# Antibody Fv variants against a PemK/MazF family toxin

The binder covers a surface made mostly of loops, bordered by strands and a stretch of helix, on a type II toxin-antitoxin system PemK/MazF family toxin from Aerococcaceae. All structures and binding outcomes here are predictions, with no experimental measurements behind them.

Target sequence: MVKQFDIAVIDLDPARGHEKGKTRPVLIVNNEMMTESAGFVWAMPITERPAKYPMDLKLKTEKNAVQGIIDTVQIRCLDYDNRNGRVVDHLVEDLHQDVLDTIMAHIDPEFPQKYTTVHQIMG

Starting Fv: VH: QVQLVQSGAEVKKPGASVKVSCKASGYTFTDYDIHWVRQAPGQGLEWMGWIYPGKDITNYAQKVQGRVTMTADTSTSTAYMDLRSLRSDDTAVYYCARDTPTRALDVWGQGTTVTVSS VL: DIVMTQTPLSLSVTPGQPASISCKSSQSLLDDFGKTSLYWYLQKPGQPPQLLIYEASNRASGVPDRFSGSGSGTDFTLKISRVEAEDVGIYYCMQYVQTPVTFGQGTKVEIK

Computed backbone of the complex, before any changes:
Amino acid sequence: MVKQFDIAVIDLDPARGHEKGKTRPVLIVNNEMMTESAGFVWAMPITERPAKYPMDLKLKTEKNAVQGIIDTVQIRCLDYDNRNGRVVDHLVEDLHQDVLDTIMAHIDPEFPQKYTTVHQIMG
Amino acid sequence: QVQLVQSGAEVKKPGASVKVSCKASGYTFTDYDIHWVRQAPGQGLEWMGWIYPGKDITNYAQKVQGRVTMTADTSTSTAYMDLRSLRSDDTAVYYCARDTPTRALDVWGQGTTVTVSS
Amino acid sequence: DIVMTQTPLSLSVTPGQPASISCKSSQSLLDDFGKTSLYWYLQKPGQPPQLLIYEASNRASGVPDRFSGSGSGTDFTLKISRVEAEDVGIYYCMQYVQTPVTFGQGTKVEIK
């Protein structure tokens, strides 16, 4: 069972649009309850381009087996079991909240205000 | 232009500590790792570890684990390497270097000579 | 730890002649994605190392085309097609397929 924040190698073929159509590393971002109930994962591709967008995150993994940039804009809903997936690494704990924050930042237009206030109170 | 500028030479006694600074300019400091690499006189290059300044994530070489602390100050774009409990075999030139997404060390500081002698 | 072994450790070359440096790793530098994390650096006298080749065969920006890298798996070669006076220094190979990052012992290149 693939878990949240696993780094997996999956087959993205056939690709659509401007996504890559080959076996590529992805970061699994959904919780396990979604996978158990719906049978899908939400995955962010990992690419080797330099960081250039505000929400790009430099990838750090526990085994240093995977390098690149987490392409948080290109999140994909995928049927993991049908893509020849295998887990190769795991995202370092230090980045878990940043990944979750990028998801919220793409969805909630008030995100910075809400989370900035909480951080200041608790810090 | 991307630059890494290091602090000046240090002379220390065994058992002391040294803190070397590495000030970055010409790029977004929080987007790249800073590696520390040392070179003993007449010897080759020895990797000490890296820091990701955006989140203070570190990875240390086992040989120096427990004696080294790498930190970064994002407000001044400066990385630091603190090596404690110095021994004579810590005498070396200490370099900082920036990586790339392809893991190349593409920009290096000028080096900081640390001499540990009785 | 991945051990990087360079040969020769010293090389004396007549100007304008070719030079070749071998680097062997104790295990494959090919990652799961087809990338080879092998790098070459030149350290000129009194200077920090400078990047020459990344990912085994790609020249870094500003590096003359007389430098070329080749090899795969565990066996790698840096070639200089025509050695010039400015090429004097110590050449290092480096792997970063995993930590700890490790370097070869260095190859000193001198002009006769």

Binder residues carry the prefix H: or L: for the heavy or light chain, and target residues have no prefix. Numbering is sequential along each chain and follows no antibody scheme. Each candidate is made from, and compared with, the best design so far, called the incumbent.

## 1. L:D32F

The binder bearing L:D32F is predicted to engage the target more tightly than the starting design does. In CDR-L1, the aspartate forms a salt bridge with R86, whereas the phenylalanine lies against V9, A65, V66 and V88. Its neighbor L:F33 leaves V9 and V66 and picks up I46. Covering this nonpolar patch appears to be worth more than the ion pair, and the candidate becomes the incumbent.

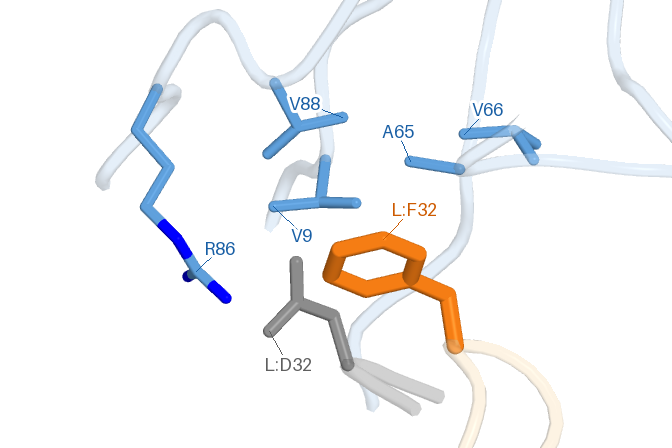
L:D32F is shown with V9, A65, V66, R86 and V88, with the old side chain in gray, the new one in orange and target residues in blue. Each close-up shows one of several predicted models, with close polar atoms joined by dashes; the text follows the consensus of the predictions, so the two can differ.

## 2. H:P101D

H:P101D leaves the modelled stability of the complex about unchanged. The CDR-H3 proline only grazes Q67, and the aspartate grazes P50 and Q67 without forming a salt bridge. Neither side chain seems to contribute much, and the incumbent stays.

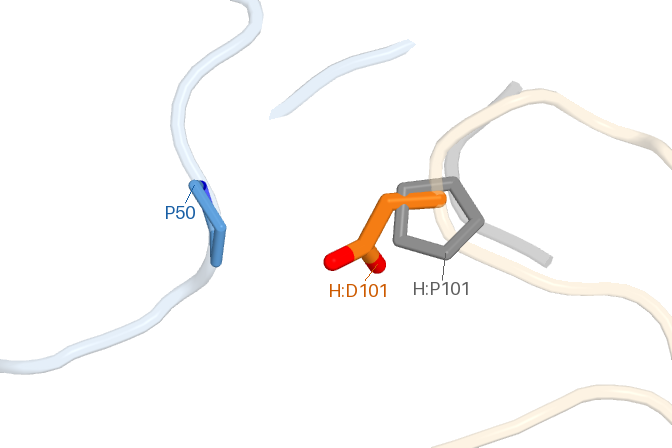
H:P101D is shown beside target residue P50.

## 3. L:F33V

If L:F33V were made, binding would probably be severely compromised. The CDR-L1 phenylalanine rests against P25, I46, T47 and E48. Valine is plausibly too short to span that surface, but the candidate cannot be placed reliably on the target, so its contacts are unknown. L:F33 is retained.

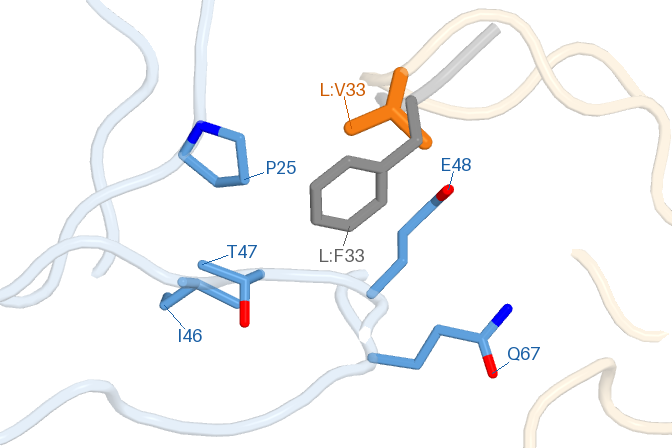
L:F33V is overlaid on the earlier design's pose, with P25, I46, T47, E48 and Q67.

## 4. L:D31G

With L:D31G, the binder is expected to hold the target more tightly than the incumbent does. This CDR-L1 aspartate sits close to the similarly charged E48, while glycine makes no lasting contact, so relief of repulsion is the likely benefit.

Elsewhere, H:I57 reaches V92, and hydrogen bonds form from H:N59 to the E62 backbone and from L:Y96 to N64. The salt bridge between H:D33 and K58 is lost, as are the contacts of L:T99 with N64. The incumbent is now L:D31G/D32F.

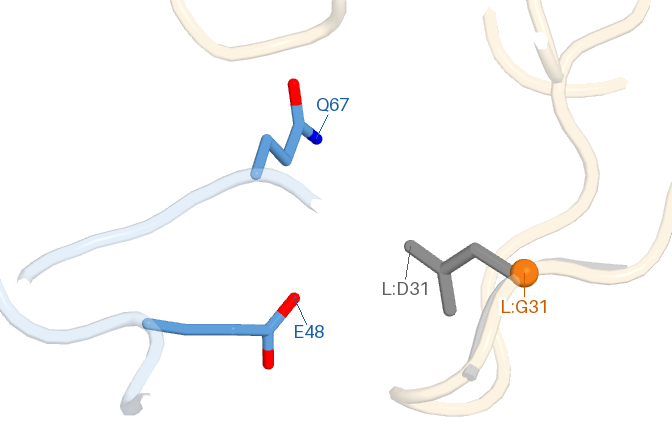
L:D31G is shown with E48 and Q67.

## 5. H:Y52N

H:Y52N is computed to destabilize the complex. The CDR-H2 tyrosine lies against both K58 and K60, and asparagine keeps only K60. An aromatic ring can cover the hydrocarbon stems of lysines, which a short amide probably does less well. The tyrosine stays.

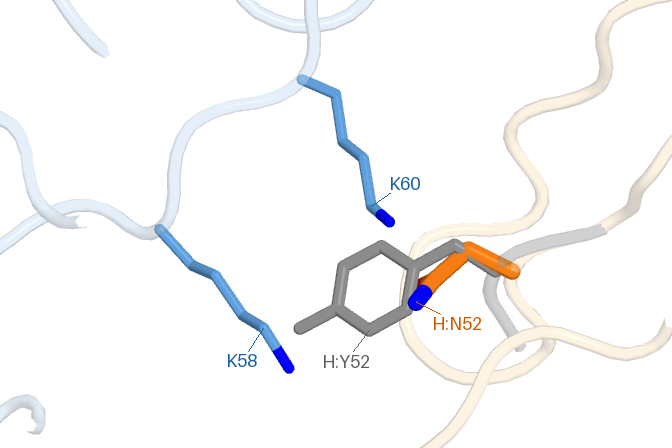
H:Y52N is shown with K58 and K60.

## 6. H:W50Y

Making H:W50Y would probably leave binding much as it is. In CDR-H2, tryptophan contacts K60 and N64. Tyrosine gives up K60 but stays against N64 and adds a hydrogen bond to it. The two changes may offset each other, and the mutation is not carried forward.

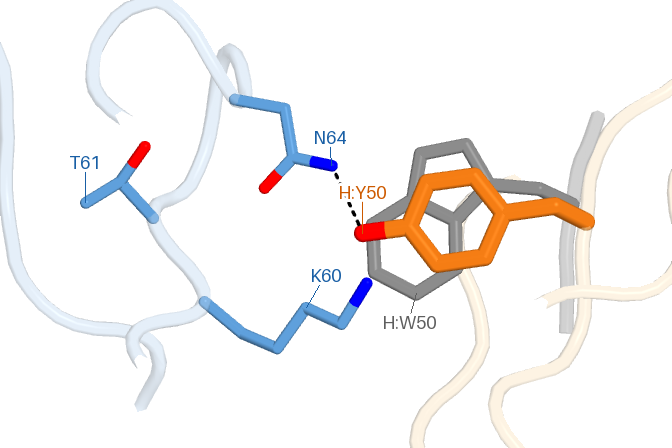
H:W50Y is shown with K60, T61 and N64.

## 7. H:R103L

The candidate carrying H:R103L is predicted to bind far less tightly than the incumbent. The CDR-H3 arginine lies along Q67 and hydrogen-bonds to it and to the N64 backbone. Leucine still touches Q67, but its side chain cannot donate hydrogen bonds, and H:W50 also loses contact with N64. This loop appears to need a polar partner, so the arginine is kept.

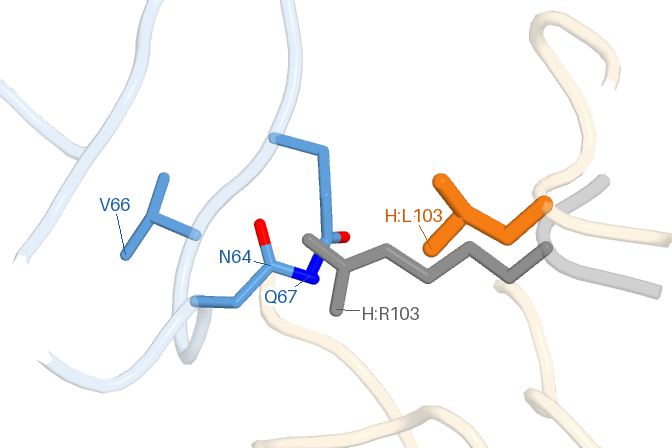
H:R103L is shown with N64, V66 and Q67.

## 8. H:K55Y

H:K55Y strongly destabilizes the modelled complex. The CDR-H2 lysine meets the target helix, touching L95 and forming a salt bridge with D98. Tyrosine contacts both residues but carries no charge to pair with D98. That loss is the likeliest cause, although CDR-L3 contacts also shift from K63 toward N64. The incumbent stands.

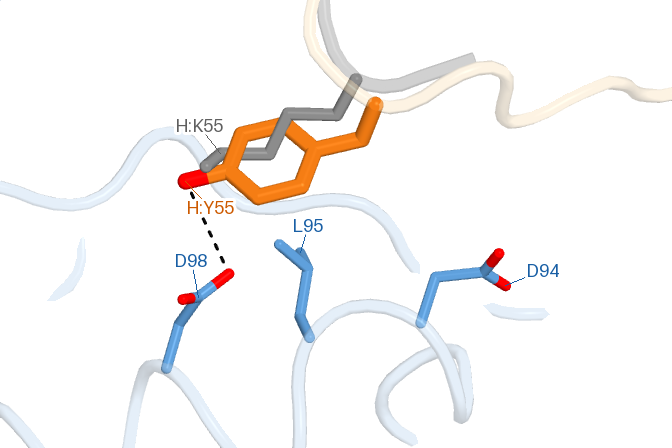
H:K55Y is shown with D94, L95 and D98.

## 9. H:I57V

If H:I57V were introduced, binding would be expected to suffer greatly. The CDR-H2 isoleucine fits among K60, V92, D94 and L95. Valine, one carbon smaller, loses the two nonpolar partners, V92 and L95. Binder contacts with E62 and K63 also disappear, and salt bridges regained at K58 and E48 do not appear to compensate. The result suggests that nonpolar reach matters here, and isoleucine is retained.

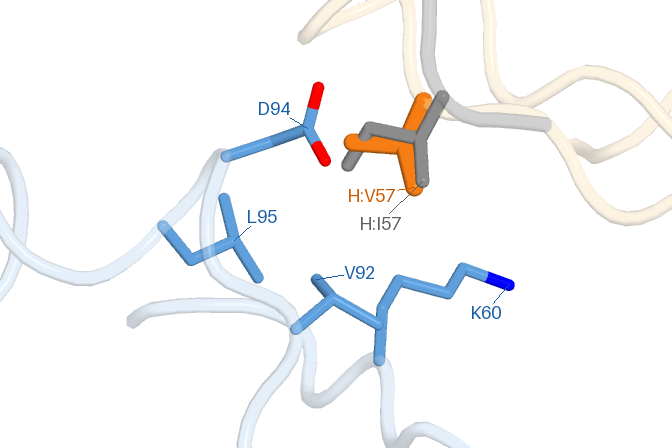
H:I57V is shown with K60, V92, D94 and L95.

## 10. H:D56G

The binder bearing H:D56G is computed to engage the target about as tightly as the incumbent does. The aspartate only brushes D94, and glycine has no persistent partner. Although it lies between two sensitive CDR-H2 positions, this side chain seems to add little. The mutation is not adopted.

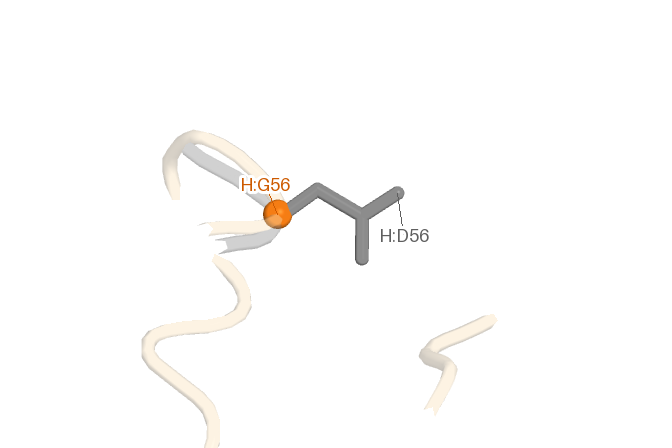
H:D56G is shown with no target residue near enough to be drawn.

## 11. H:D33N

H:D33N is predicted to destabilize the complex severely. In the incumbent, this CDR-H1 aspartate forms a salt bridge with K60. Asparagine is similar in size but neutral, which points to charge as the important property. The candidate has no dependable binding geometry against which to check that inference. H:D33 stays.

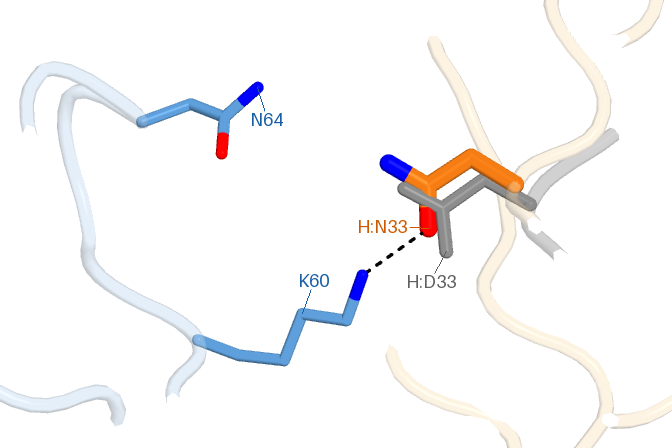
H:D33N is shown with K60 and N64.

## 12. L:K35P

Introducing L:K35P would probably weaken binding. The CDR-L1 lysine makes only marginal contact with E48 in the incumbent, and proline makes no steady contact, so the contacts explain little. Removing a positive charge near E48 or constraining the loop backbone could each contribute. The lysine is kept.

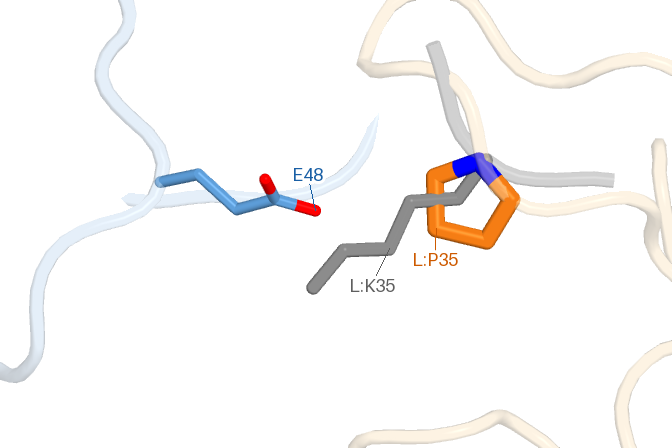
L:K35P is shown beside E48.

## 13. L:T99G

With L:T99G, the modelled binder engages the target more tightly than the incumbent does. The CDR-L3 threonine rests on K63 and hydrogen-bonds to its backbone through both side chain and main chain. Glycine keeps only the bond between backbones.

Salt bridges return between H:D33 and K58 and between L:K35 and E48, and H:N59 moves its hydrogen bond from the E62 backbone to N64. Meanwhile, H:K55 loses L95 and H:I57 loses V92. Removing the side chain may let the wider interface settle more favorably. The incumbent becomes L:D31G/D32F/T99G.

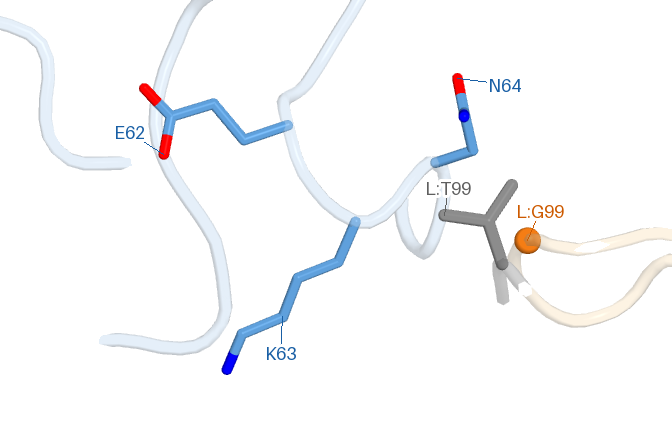
L:T99G is shown with E62, K63 and N64.

## 14. H:P101I

H:P101I has no clear effect on the computed stability of the complex. Proline skims Q67, and isoleucine also comes near E48, R49 and P50 without fitting closely against any of them. H:K55 gains packing with L95 and D98, to no evident benefit. As with aspartate, the position appears tolerant, and proline remains.

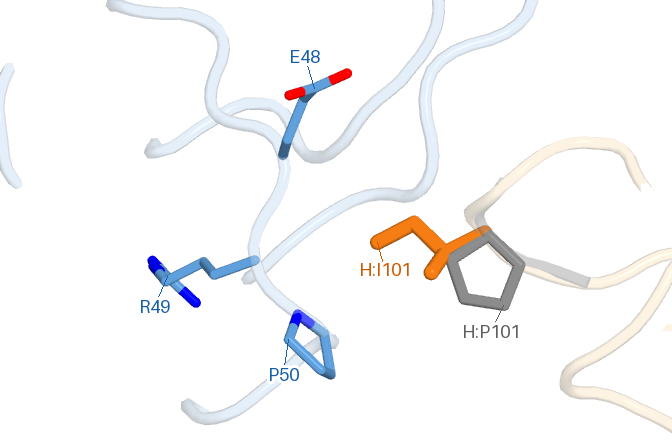
H:P101I is shown with E48, R49 and P50.

## 15. H:N59S

If H:N59S were made, binding would probably be little affected. The CDR-H2 asparagine hydrogen-bonds to N64, while the shorter serine finds no stable partner, and H:I57 regains V92. Either the bond is worth little or the added packing balances its loss. The incumbent is unchanged.

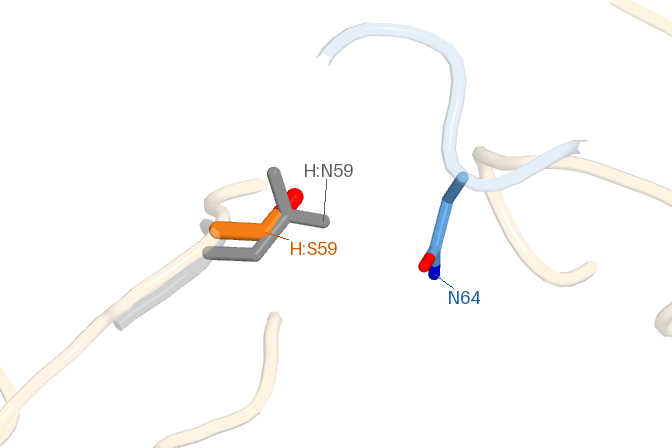
H:N59S is shown beside N64.

## 16. L:G99L

The candidate bearing L:G99L is predicted to hold the target far less tightly than the incumbent does. Leucine lies against N64 but loses glycine's backbone hydrogen bond with K63. H:W50 and H:N59 both part from N64, and the salt bridge from L:K35 to E48 breaks, although H:R103 gains a hydrogen bond to N64. Since glycine also outranks threonine, bulk here probably interferes with the fit of the surrounding residues. Glycine stays.

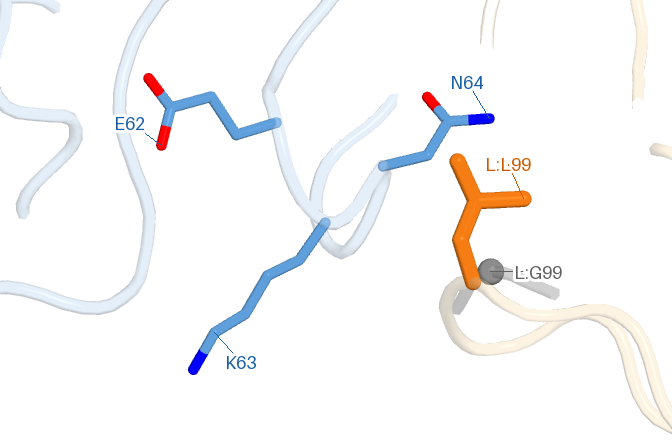
L:G99L is shown with E62, K63 and N64.

## 17. H:Y52Q

H:Y52Q is expected to destabilize the complex. Like asparagine, glutamine keeps the tyrosine's contact with K60 and loses K58. The backbone of H:D31 also loses its hydrogen bond to K58. The longer amide apparently cannot replace the broad face of the ring either, and the incumbent is retained.

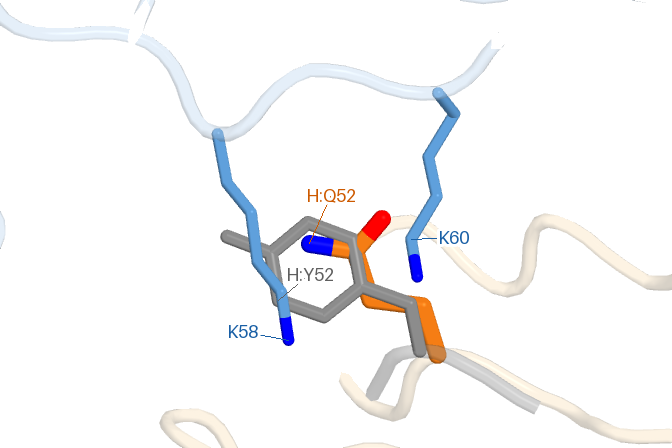
H:Y52Q is shown with K58 and K60.

## The final design and what the target favors

The best design overall is L:D31G/D32F/T99G. Its predicted binding is far better than that of the starting Fv, and its interface is modelled with confidence.

Final sequence: VH: QVQLVQSGAEVKKPGASVKVSCKASGYTFTDYDIHWVRQAPGQGLEWMGWIYPGKDITNYAQKVQGRVTMTADTSTSTAYMDLRSLRSDDTAVYYCARDTPTRALDVWGQGTTVTVSS VL: DIVMTQTPLSLSVTPGQPASISCKSSQSLLGFFGKTSLYWYLQKPGQPPQLLIYEASNRASGVPDRFSGSGSGTDFTLKISRVEAEDVGIYYCMQYVQGPVTFGQGTKVEIK

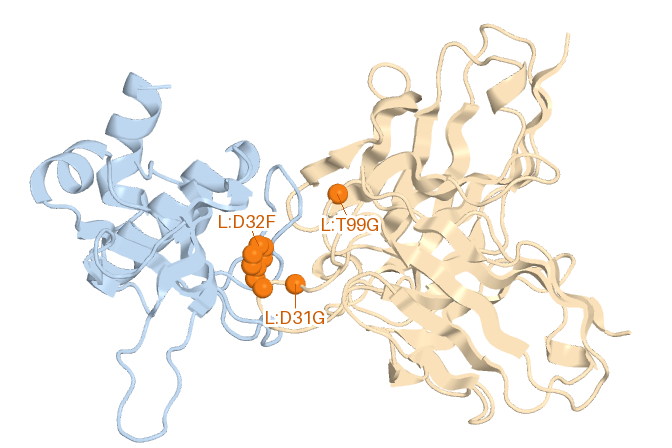
The whole final complex is shown with the target in pale blue, the binder in pale orange and the side chains that differ from the start as orange spheres.

On the light chain, the predictions favor large nonpolar rings at L:32 and L:33, the first covering V9, A65, V66 and V88 and the second spanning P25 and I46 to E48. Near E48, they favor lysine at L:35 and glycine over aspartate at L:31. Glycine is also preferred at L:99, where the backbone alone bonds to K63.

On the heavy chain, they favor complementary charges, with H:D33 facing K58 and K60 and H:K55 facing D98. Packing relies on an aromatic ring at H:52 across the two target lysines and on the full length of H:I57 against the helix. H:R103 supplies hydrogen bonds to Q67 and the N64 backbone. H:50 accepts tryptophan or tyrosine, and the substitutions tried at H:56, H:59 and H:101 make little difference.

The predictions argue against neutralizing the heavy chain's salt bridges, shrinking the main packing residues or replacing H:R103 with a nonpolar side chain. They also disfavor negative charge close to E48, proline at L:35 and bulk at L:99.